Editing an antibody against a Myoviridae ECF sigma factor

The target is an ECF sigma factor from Myoviridae sp. ctzS633, or possibly one domain of it: MNIRTDFTAPEVEYFREQCNFTRQQRAIFDLRVSDHSIIEVCDLLHISEATVGREIQKIKHKIVRVL

The starting binder is an antibody Fv, with each chain numbered sequentially: VH: QVQLVQSGAEVKKPGSSVKVSCKASGGSISRLVIGWVRQAPGQGLEWVGSVLSLFDMINYARKFQGRVTITADKSSNIAYMELTSLRFEDTAVYYCARLRVKKGSDDSDGDAEWLDVWGQGTTVTVSS VL: QSALTQPPSASGSPGQSVTISCTGTYNDVENFKYVSWYQQHAGKVPKLMIFENSKRASGVPDRFSGSKSGNTASLTVSGLQAEDEADYYCSSYDGDPYHAVFGGGTKLTVL

Predicted structure:
Amino acid sequence: MNIRTDFTAPEVEYFREQCNFTRQQRAIFDLRVSDHSIIEVCDLLHISEATVGREIQKIKHKIVRVL
Amino acid sequence: QVQLVQSGAEVKKPGSSVKVSCKASGGSISRLVIGWVRQAPGQGLEWVGSVLSLFDMINYARKFQGRVTITADKSSNIAYMELTSLRFEDTAVYYCARLRVKKGSDDSDGDAEWLDVWGQGTTVTVSS
Amino acid sequence: QSALTQPPSASGSPGQSVTISCTGTYNDVENFKYVSWYQQHAGKVPKLMIFENSKRASGVPDRFSGSKSGNTASLTVSGLQAEDEADYYCSSYDGDPYHAVFGGGTKLTVL
Repeated sequence: MNIRTDFTAPEVEYFREQCNFTRQQRAIFDLRVSDHSIIEVCDLLHISEATVGREIQKIKHKIVRVL
Repeated sequence: QVQLVQSGAEVKKPGSSVKVSCKASGGSISRLVIGWVRQAPGQGLEWVGSVLSLFDMINYARKFQGRVTITADKSSNIAYMELTSLRFEDTAVYYCARLRVKKGSDDSDGDAEWLDVWGQGTTVTVSS
Repeated sequence: QSALTQPPSASGSPGQSVTISCTGTYNDVENFKYVSWYQQHAGKVPKLMIFENSKRASGVPDRFSGSKSGNTASLTVSGLQAEDEADYYCSSYDGDPYHAVFGGGTKLTVL
């Protein structure tokens, strides 16, 4: 399960505004909602799969807090 | 506003299974954290588990791991709790409720959680 | 065994104030930061009264108040009325995401 296809455009904008993402989390979120794979995110941002995985869990929790 | 309506009472034999449904209205089940709470006769409230199908987030209380399955179906807007290998002590009213979480915190632990919308409850009686 | 301890009963006369406590038993300060309170009349579904320690849910009278100091949360019911007779439960995050724990409950009797 990932976040890249589950949101409407209004929801994506709402999350950008309300979730208080860190700079790294915002970059990961933006790439994931633009249909980039985990591997592509790692390559584009120059971070490990482990880091992307941990930050995605934090992103998910921040999204849940504003549902 | 969100409302939760549960399936009717069940009478089951020991060793069998029960599947309780919780239909949401006023919102998509995929955007709700649905918690399950039970209450045996004359006893207190006991956490069973929760689901958020949006992210496939499922948590079970340790007491029920191995016997409980909690799911949600977006197309019908129904969440389910299935409990297997029923025992007499599983006799209880089973509630579904929406779990809310404090927003805006960067802290991933210690967040506030509360159950603001409750289903009417489903009585499950385990009897031989 | 509940991780949150409540007295099994409490009582007061109409017009008085009663305080119900909720104490964490294996408290990590990160896990027991925020408490919610539920009222349950006999045979009825629970109703949220207080969340985030002290915030009242919609429609809850201001004679219900909540507070928390250290490892103990308190629900105070002032100006007791007959309809306040019910069971009261505290609840808290227990260290796992989207997982809660309840206190054992307090039966409030209005004399």

The site joins the target's N-terminal stretch to its C-terminal helix. Heavy-chain R31, in CDR-H1, hydrogen-bonds to the backbone of target D6 and forms a salt bridge with E11. In CDR-H2, heavy-chain L52, L54, F55 and M57 together cover target D6, F7, K60, I63, V64 and L67. Heavy-chain D111, in CDR-H3, pairs with target R65, while light-chain P97 and Y98, in CDR-L3, meet target H61. All structures and effects described here come from computation, and none has been measured.

If we introduce heavy-chain F55E and D56Q, the prediction is much looser binding. Heavy-chain F55 lies against target F7, K60, I63 and V64, whereas heavy-chain D56 only grazes target M1. The mutant cannot be placed reliably. A charge in this largely nonpolar patch is the likelier cause, though the pair does not separate the edits.

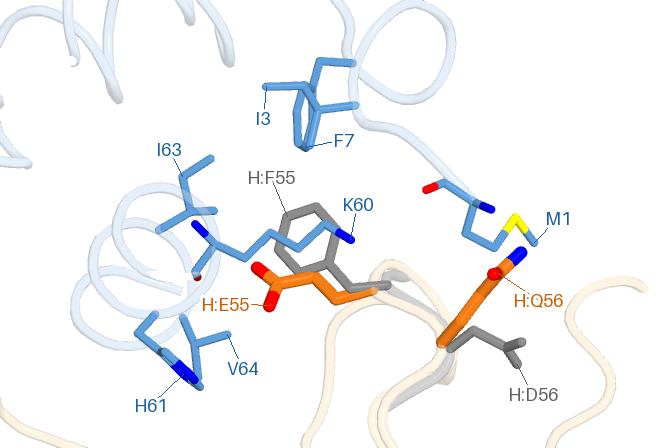
Heavy-chain F55E and D56Q, laid onto the earlier pose near target M1, F7, K60, I63 and V64, with old side chains gray, new ones orange and target residues blue. The close-ups each come from a single predicted structure, whose polar contacts are dashed; the description keeps to bonds found in a majority of the models.

Heavy-chain G104S is likely, relative to the running best, neutral for binding. Neither glycine nor serine at this CDR-H3 position holds a contact with the target, so the added hydroxyl has no evident partner. The edit is not kept.

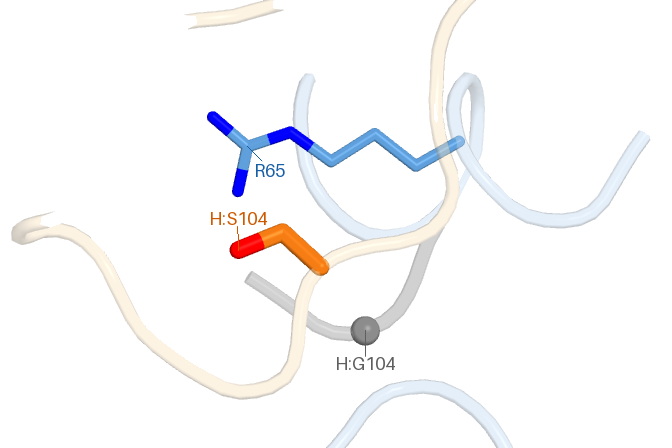
Heavy-chain G104S, with target R65.

For heavy-chain G104Y and D106G with light-chain Y98E, the computed result is far weaker binding. The two heavy-chain positions have no stable contacts to lose, but light-chain Y98 hydrogen-bonds to target H61 and rests against H61 and V64. No dependable pose emerges. Losing that ring is a plausible cause, although moving a glycine could also reshape CDR-H3.

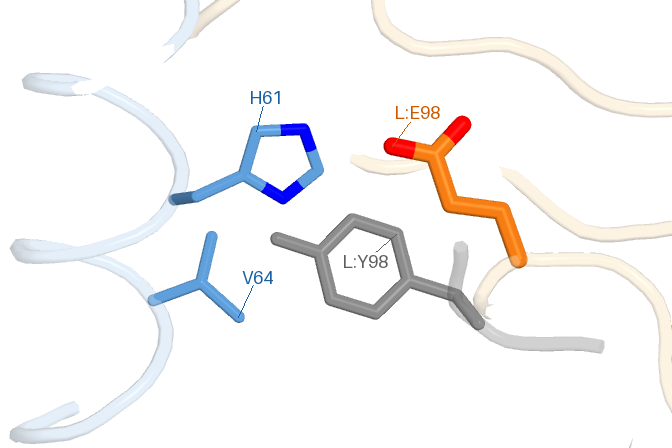
Light-chain Y98E, with target H61 and V64.

If heavy-chain L54N, R100I and D111Y were made, binding would probably be severely compromised. Together they remove a leucine lying on target D6 and F7, a faint CDR-H3 contact with target L67, and the salt bridge to target R65. With the mutant's placement uncertain, the damage cannot be assigned to one edit.

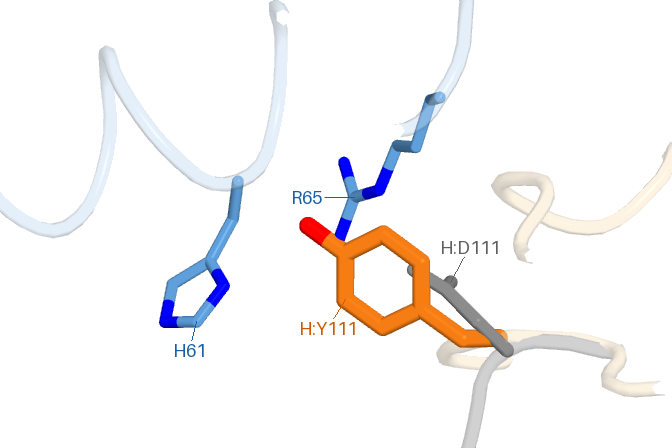
Heavy-chain D111Y, laid onto the earlier pose beside target H61 and R65.

With heavy-chain M57K, R100L and K103N, we expect much looser binding. Heavy-chain R100 and K103 merely brush the target, while M57 packs against target K60. A lysine there would bring two positive charges together, which may explain why no reliable complex is predicted, though that edit is not tested alone.

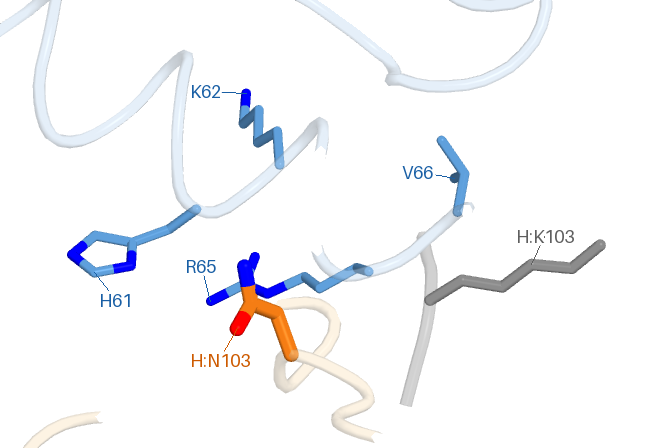
Heavy-chain K103N, laid onto the earlier pose near target H61, K62, R65 and V66.

Heavy-chain F55E alone is likely to be highly detrimental to binding. Again the pose is uncertain, so this edit suffices without D56Q. Glutamate might seem a partner for target K60, but the neighbouring F7, I63 and V64 apparently call for a nonpolar side chain. The starting design remains the running best.

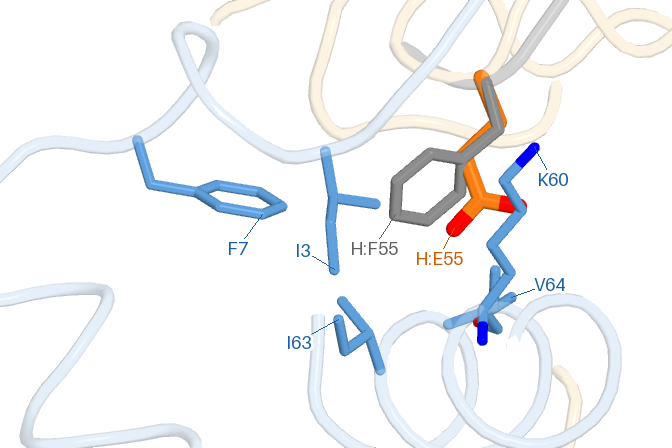
Heavy-chain F55E, laid onto the earlier pose among target I3, F7, K60, I63 and V64.

For heavy-chain D106R, computed binding is essentially unaltered. The position, previously free of the target, gains a backbone hydrogen bond to target R65. Neighbouring heavy-chain D107 now hydrogen-bonds to target Q25 and pairs with K62, but also approaches the like-charged E55. These gains and costs may cancel, and the edit is dropped.

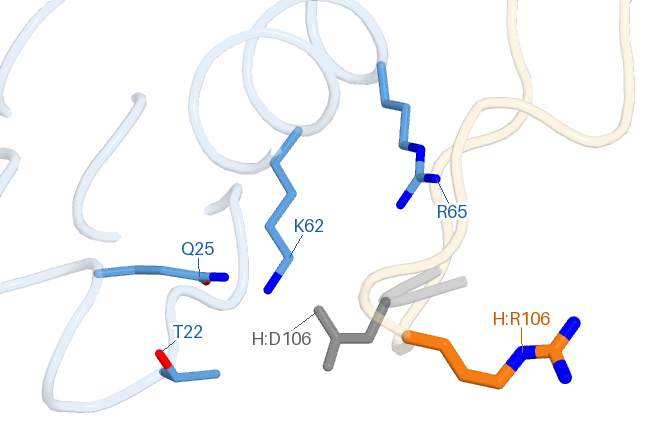
Heavy-chain D106R, with target T22, Q25, K62 and R65.

If heavy-chain S105K were made, binding would probably be untouched. Neither residue engages the target steadily, which suggests that this part of CDR-H3 faces solvent. Serine stays.

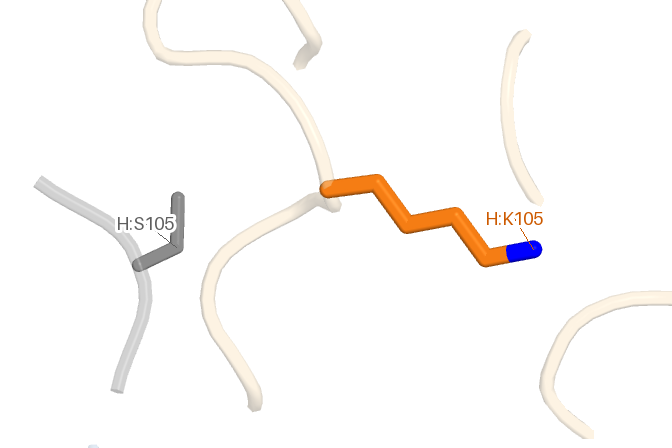
Heavy-chain S105K, with the old binder laid onto the new pose and no target residue close enough to draw.

If we introduce heavy-chain D111S and light-chain G95S, the prediction is tighter binding. The salt bridge to target R65 becomes a hydrogen bond, while light-chain position 95 stays out of contact. Elsewhere, heavy-chain R31 settles onto target F7 and heavy-chain M57 onto target H61, as heavy-chain L52 leaves target L67. The benefit may come from this resettling, and neither edit can claim it alone. Both enter the running best.

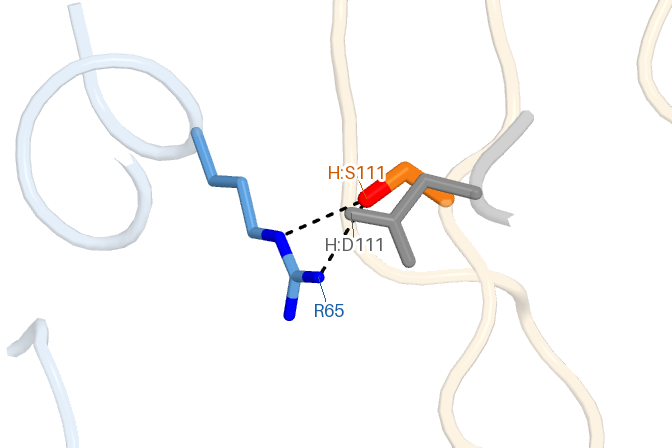
Heavy-chain D111S, with target R65.

Heavy-chain F55M, M57I and D109T are likely, relative to the running best, very detrimental to binding. Heavy-chain D109 only skims target R65, but F55 and M57 cover the surface from target M1 and F7 to K60, H61, I63 and V64. The mutant has no trustworthy pose. Both CDR-H2 replacements remain hydrophobic, so shape may matter as well as nonpolar character.

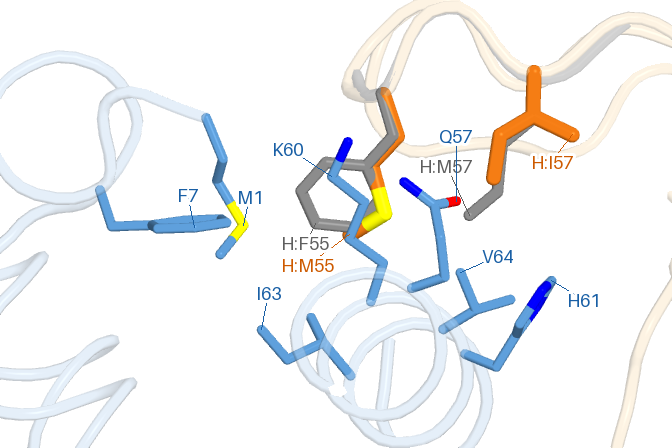
Heavy-chain F55M and M57I, laid onto the earlier pose near target F7, K60, H61, I63 and V64.

Computed binding for heavy-chain L52T is about the same. The shorter threonine scarcely reaches target V64, against which leucine packs, and heavy-chain F55 loses its contact with target M1. These contacts seem dispensable, but nothing is gained and leucine is retained.

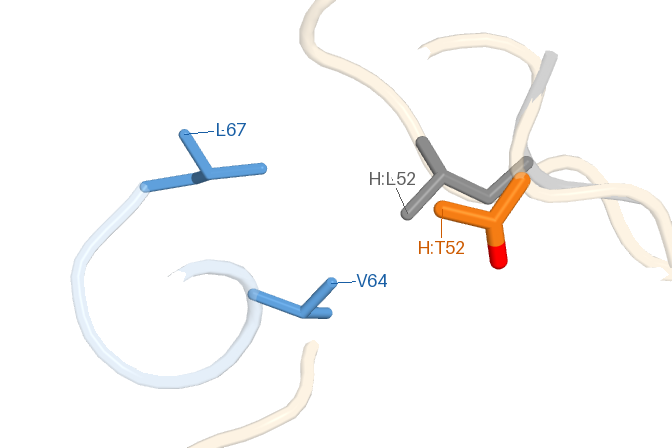
Heavy-chain L52T, with target V64 and L67.

If heavy-chain L54Y and light-chain Y98T were made, binding would probably be badly compromised. Tyrosine may crowd the space that leucine fills beside target D6 and F7, while threonine is probably too short to replace the ring on target H61 and V64. No reliable pose is available to distinguish these explanations.

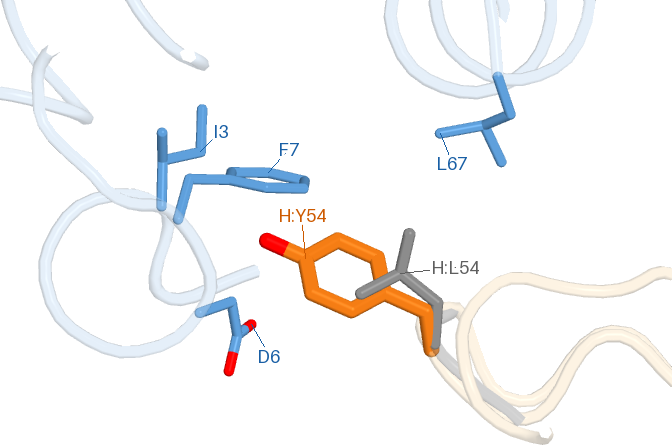
Heavy-chain L54Y, laid onto the earlier pose near target I3, D6, F7 and L67.

With heavy-chain V101P and K102R, we expect looser binding. In CDR-H3, proline keeps valine's contact with target V64 and adds R65, while arginine only brushes target R65, where lysine brushes R65, V66 and L67. Further along, heavy-chain D106 and D107 gain hydrogen bonds to target R65 and Q25, but D107 nears the acidic target E55. The loop appears to rearrange unfavorably, and the pair is discarded.

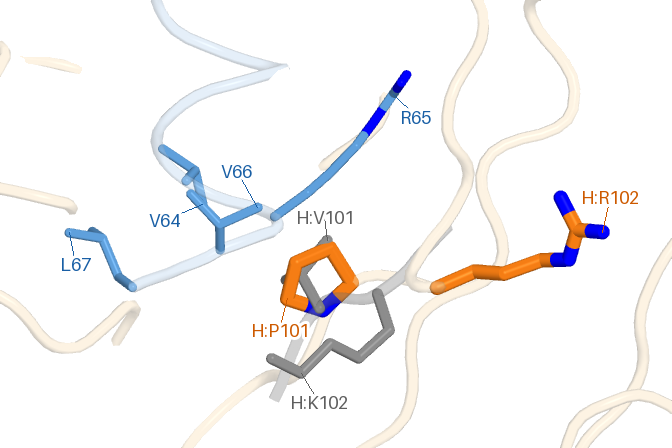
Heavy-chain V101P and K102R, with target V64, R65, V66 and L67.

Heavy-chain K102R alone is likely beneficial for binding. Arginine turns lysine's glancing contacts into hydrogen bonds with the backbone of target R65 and L67, as suits a guanidinium group facing the carbonyls at a helix end. Heavy-chain L52 regains target L67, while heavy-chain R31 and F55 lose their packing on target F7 and M1, respectively. The comparison implicates V101P in the previous mutant, perhaps because proline restricts the backbone and misdirects the arginine. K102R joins the running best.

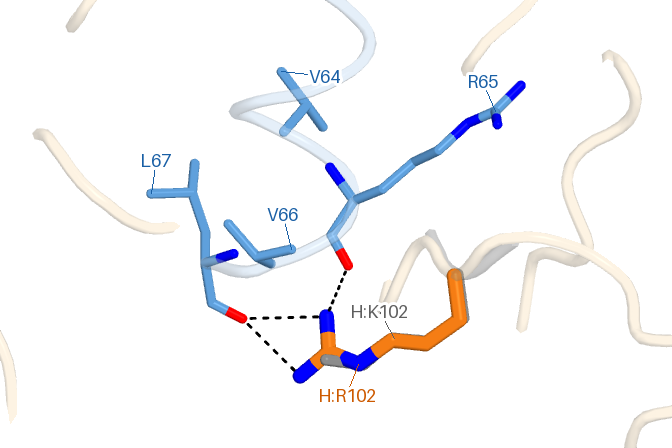
Heavy-chain K102R, with target V64, R65, V66 and L67.

For heavy-chain M57F and S111D with light-chain F32L, computed binding is unaltered. Phenylalanine keeps methionine's contacts with target K60 and H61 and extends to V64, and aspartate restores the salt bridge to target R65. Light-chain position 32, in CDR-L1, has no lasting target contact with either residue. The extra contacts yield no net gain, and the edits are set aside.

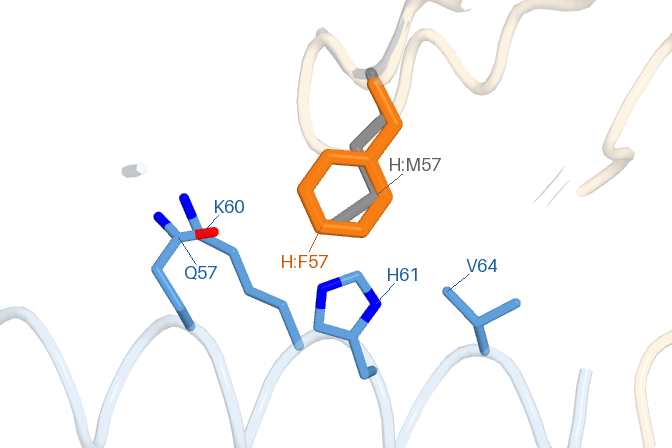
Heavy-chain M57F, with target Q57, K60, H61 and V64.

If only heavy-chain M57F and S111D were made, binding would probably again be untouched. The ring reaches target V64 and the salt bridge to target R65 returns, so light-chain F32L matters little in this setting. The two heavy-chain edits may each be neutral or may offset one another. The running best is unchanged.

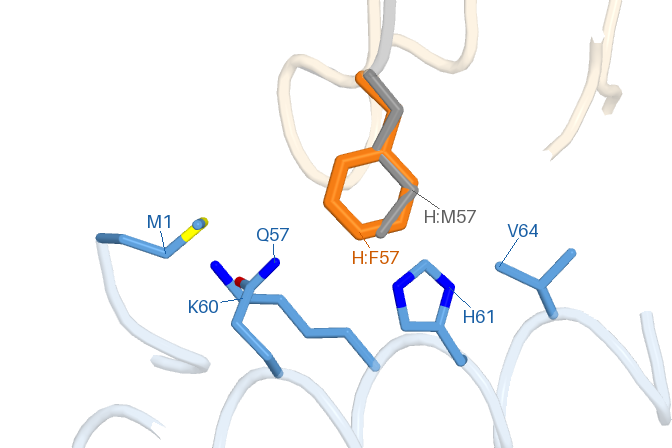
Heavy-chain M57F, with target M1, Q57, K60, H61 and V64.

If we introduce heavy-chain M57F and R100V with light-chain F32L, the prediction is tighter binding. The new ring again spans target K60, H61 and V64. Valine gives up arginine's faint contact with target L67, and the light-chain leucine remains clear of the target. Heavy-chain R31 and F55 recover their packing on target F7 and M1, while heavy-chain L52 loses target L67. The difference from the earlier mutant with M57F and F32L lies in heavy-chain V100 and the retained S111, but the contacts do not explain the gain. All three edits are carried forward.

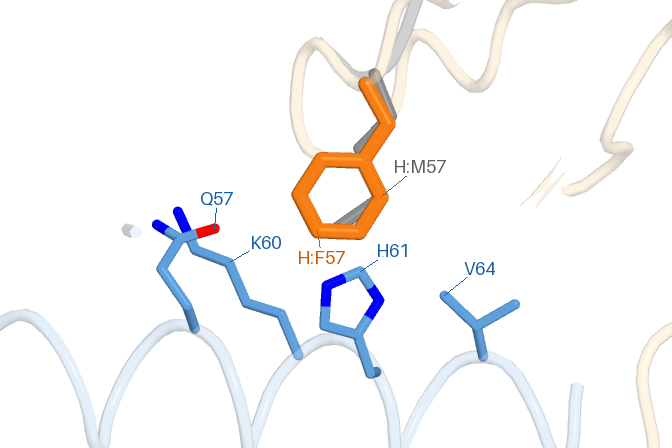
Heavy-chain M57F, with target Q57, K60, H61 and V64.

Heavy-chain S111Y is likely, relative to the running best, detrimental to binding. Serine by now only grazes target R65, and tyrosine does no more, while heavy-chain K103 loses its packing against that arginine. The bulky ring probably disturbs the loop, so serine stays.

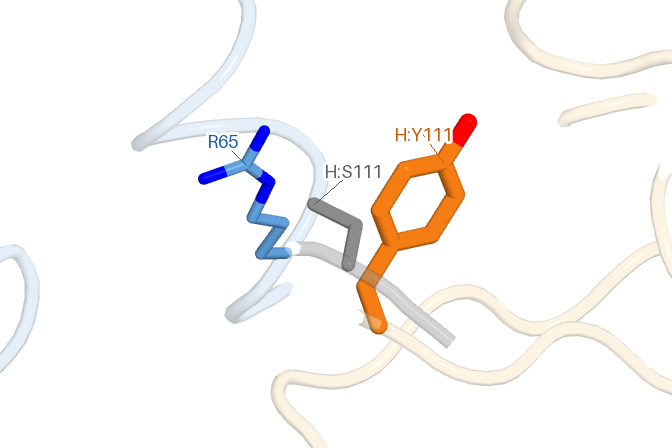
Heavy-chain S111Y, with target R65.

The best design overall carries heavy-chain M57F, R100V, K102R and D111S with light-chain F32L and G95S. It has a confidently modelled interface and is predicted to bind far better than the start: VH: QVQLVQSGAEVKKPGSSVKVSCKASGGSISRLVIGWVRQAPGQGLEWVGSVLSLFDFINYARKFQGRVTITADKSSNIAYMELTSLRFEDTAVYYCARLVVRKGSDDSDGSAEWLDVWGQGTTVTVSS VL: QSALTQPPSASGSPGQSVTISCTGTYNDVENLKYVSWYQQHAGKVPKLMIFENSKRASGVPDRFSGSKSGNTASLTVSGLQAEDEADYYCSSYDSDPYHAVFGGGTKLTVL

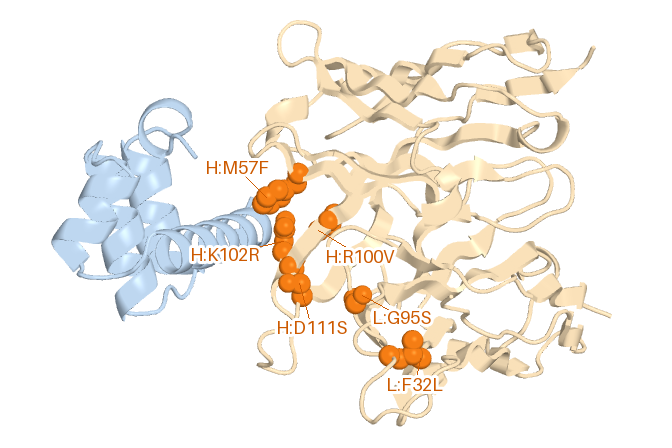
The final complex, with the target pale blue, the binder pale orange and side chains that differ from the start as orange spheres.

The predictions favor a binder that covers the target's nonpolar patch at F7, I63 and V64. Phenylalanine at heavy-chain 55 is the best-supported requirement, with leucine at 54 and phenylalanine or methionine at 57 flanking it. Tyrosine at light-chain 98 suits target H61 and V64, although its importance, like that of heavy-chain L54, is inferred from combined edits. Around this core, the favored design holds target D6 and E11 with heavy-chain R31, which is never varied, and caps the target's C-terminal backbone with arginine at heavy-chain 102, supported by valine at 101.

Near target R65, the predictions favor a small residue at heavy-chain 111 and do not require a salt bridge. The edits tried singly at heavy-chain 52 and 104 to 106 make little difference. The features to avoid are a negative charge at heavy-chain 55, proline at 101, a bulky ring at 111 and, less certainly, lysine at 57 facing target K60.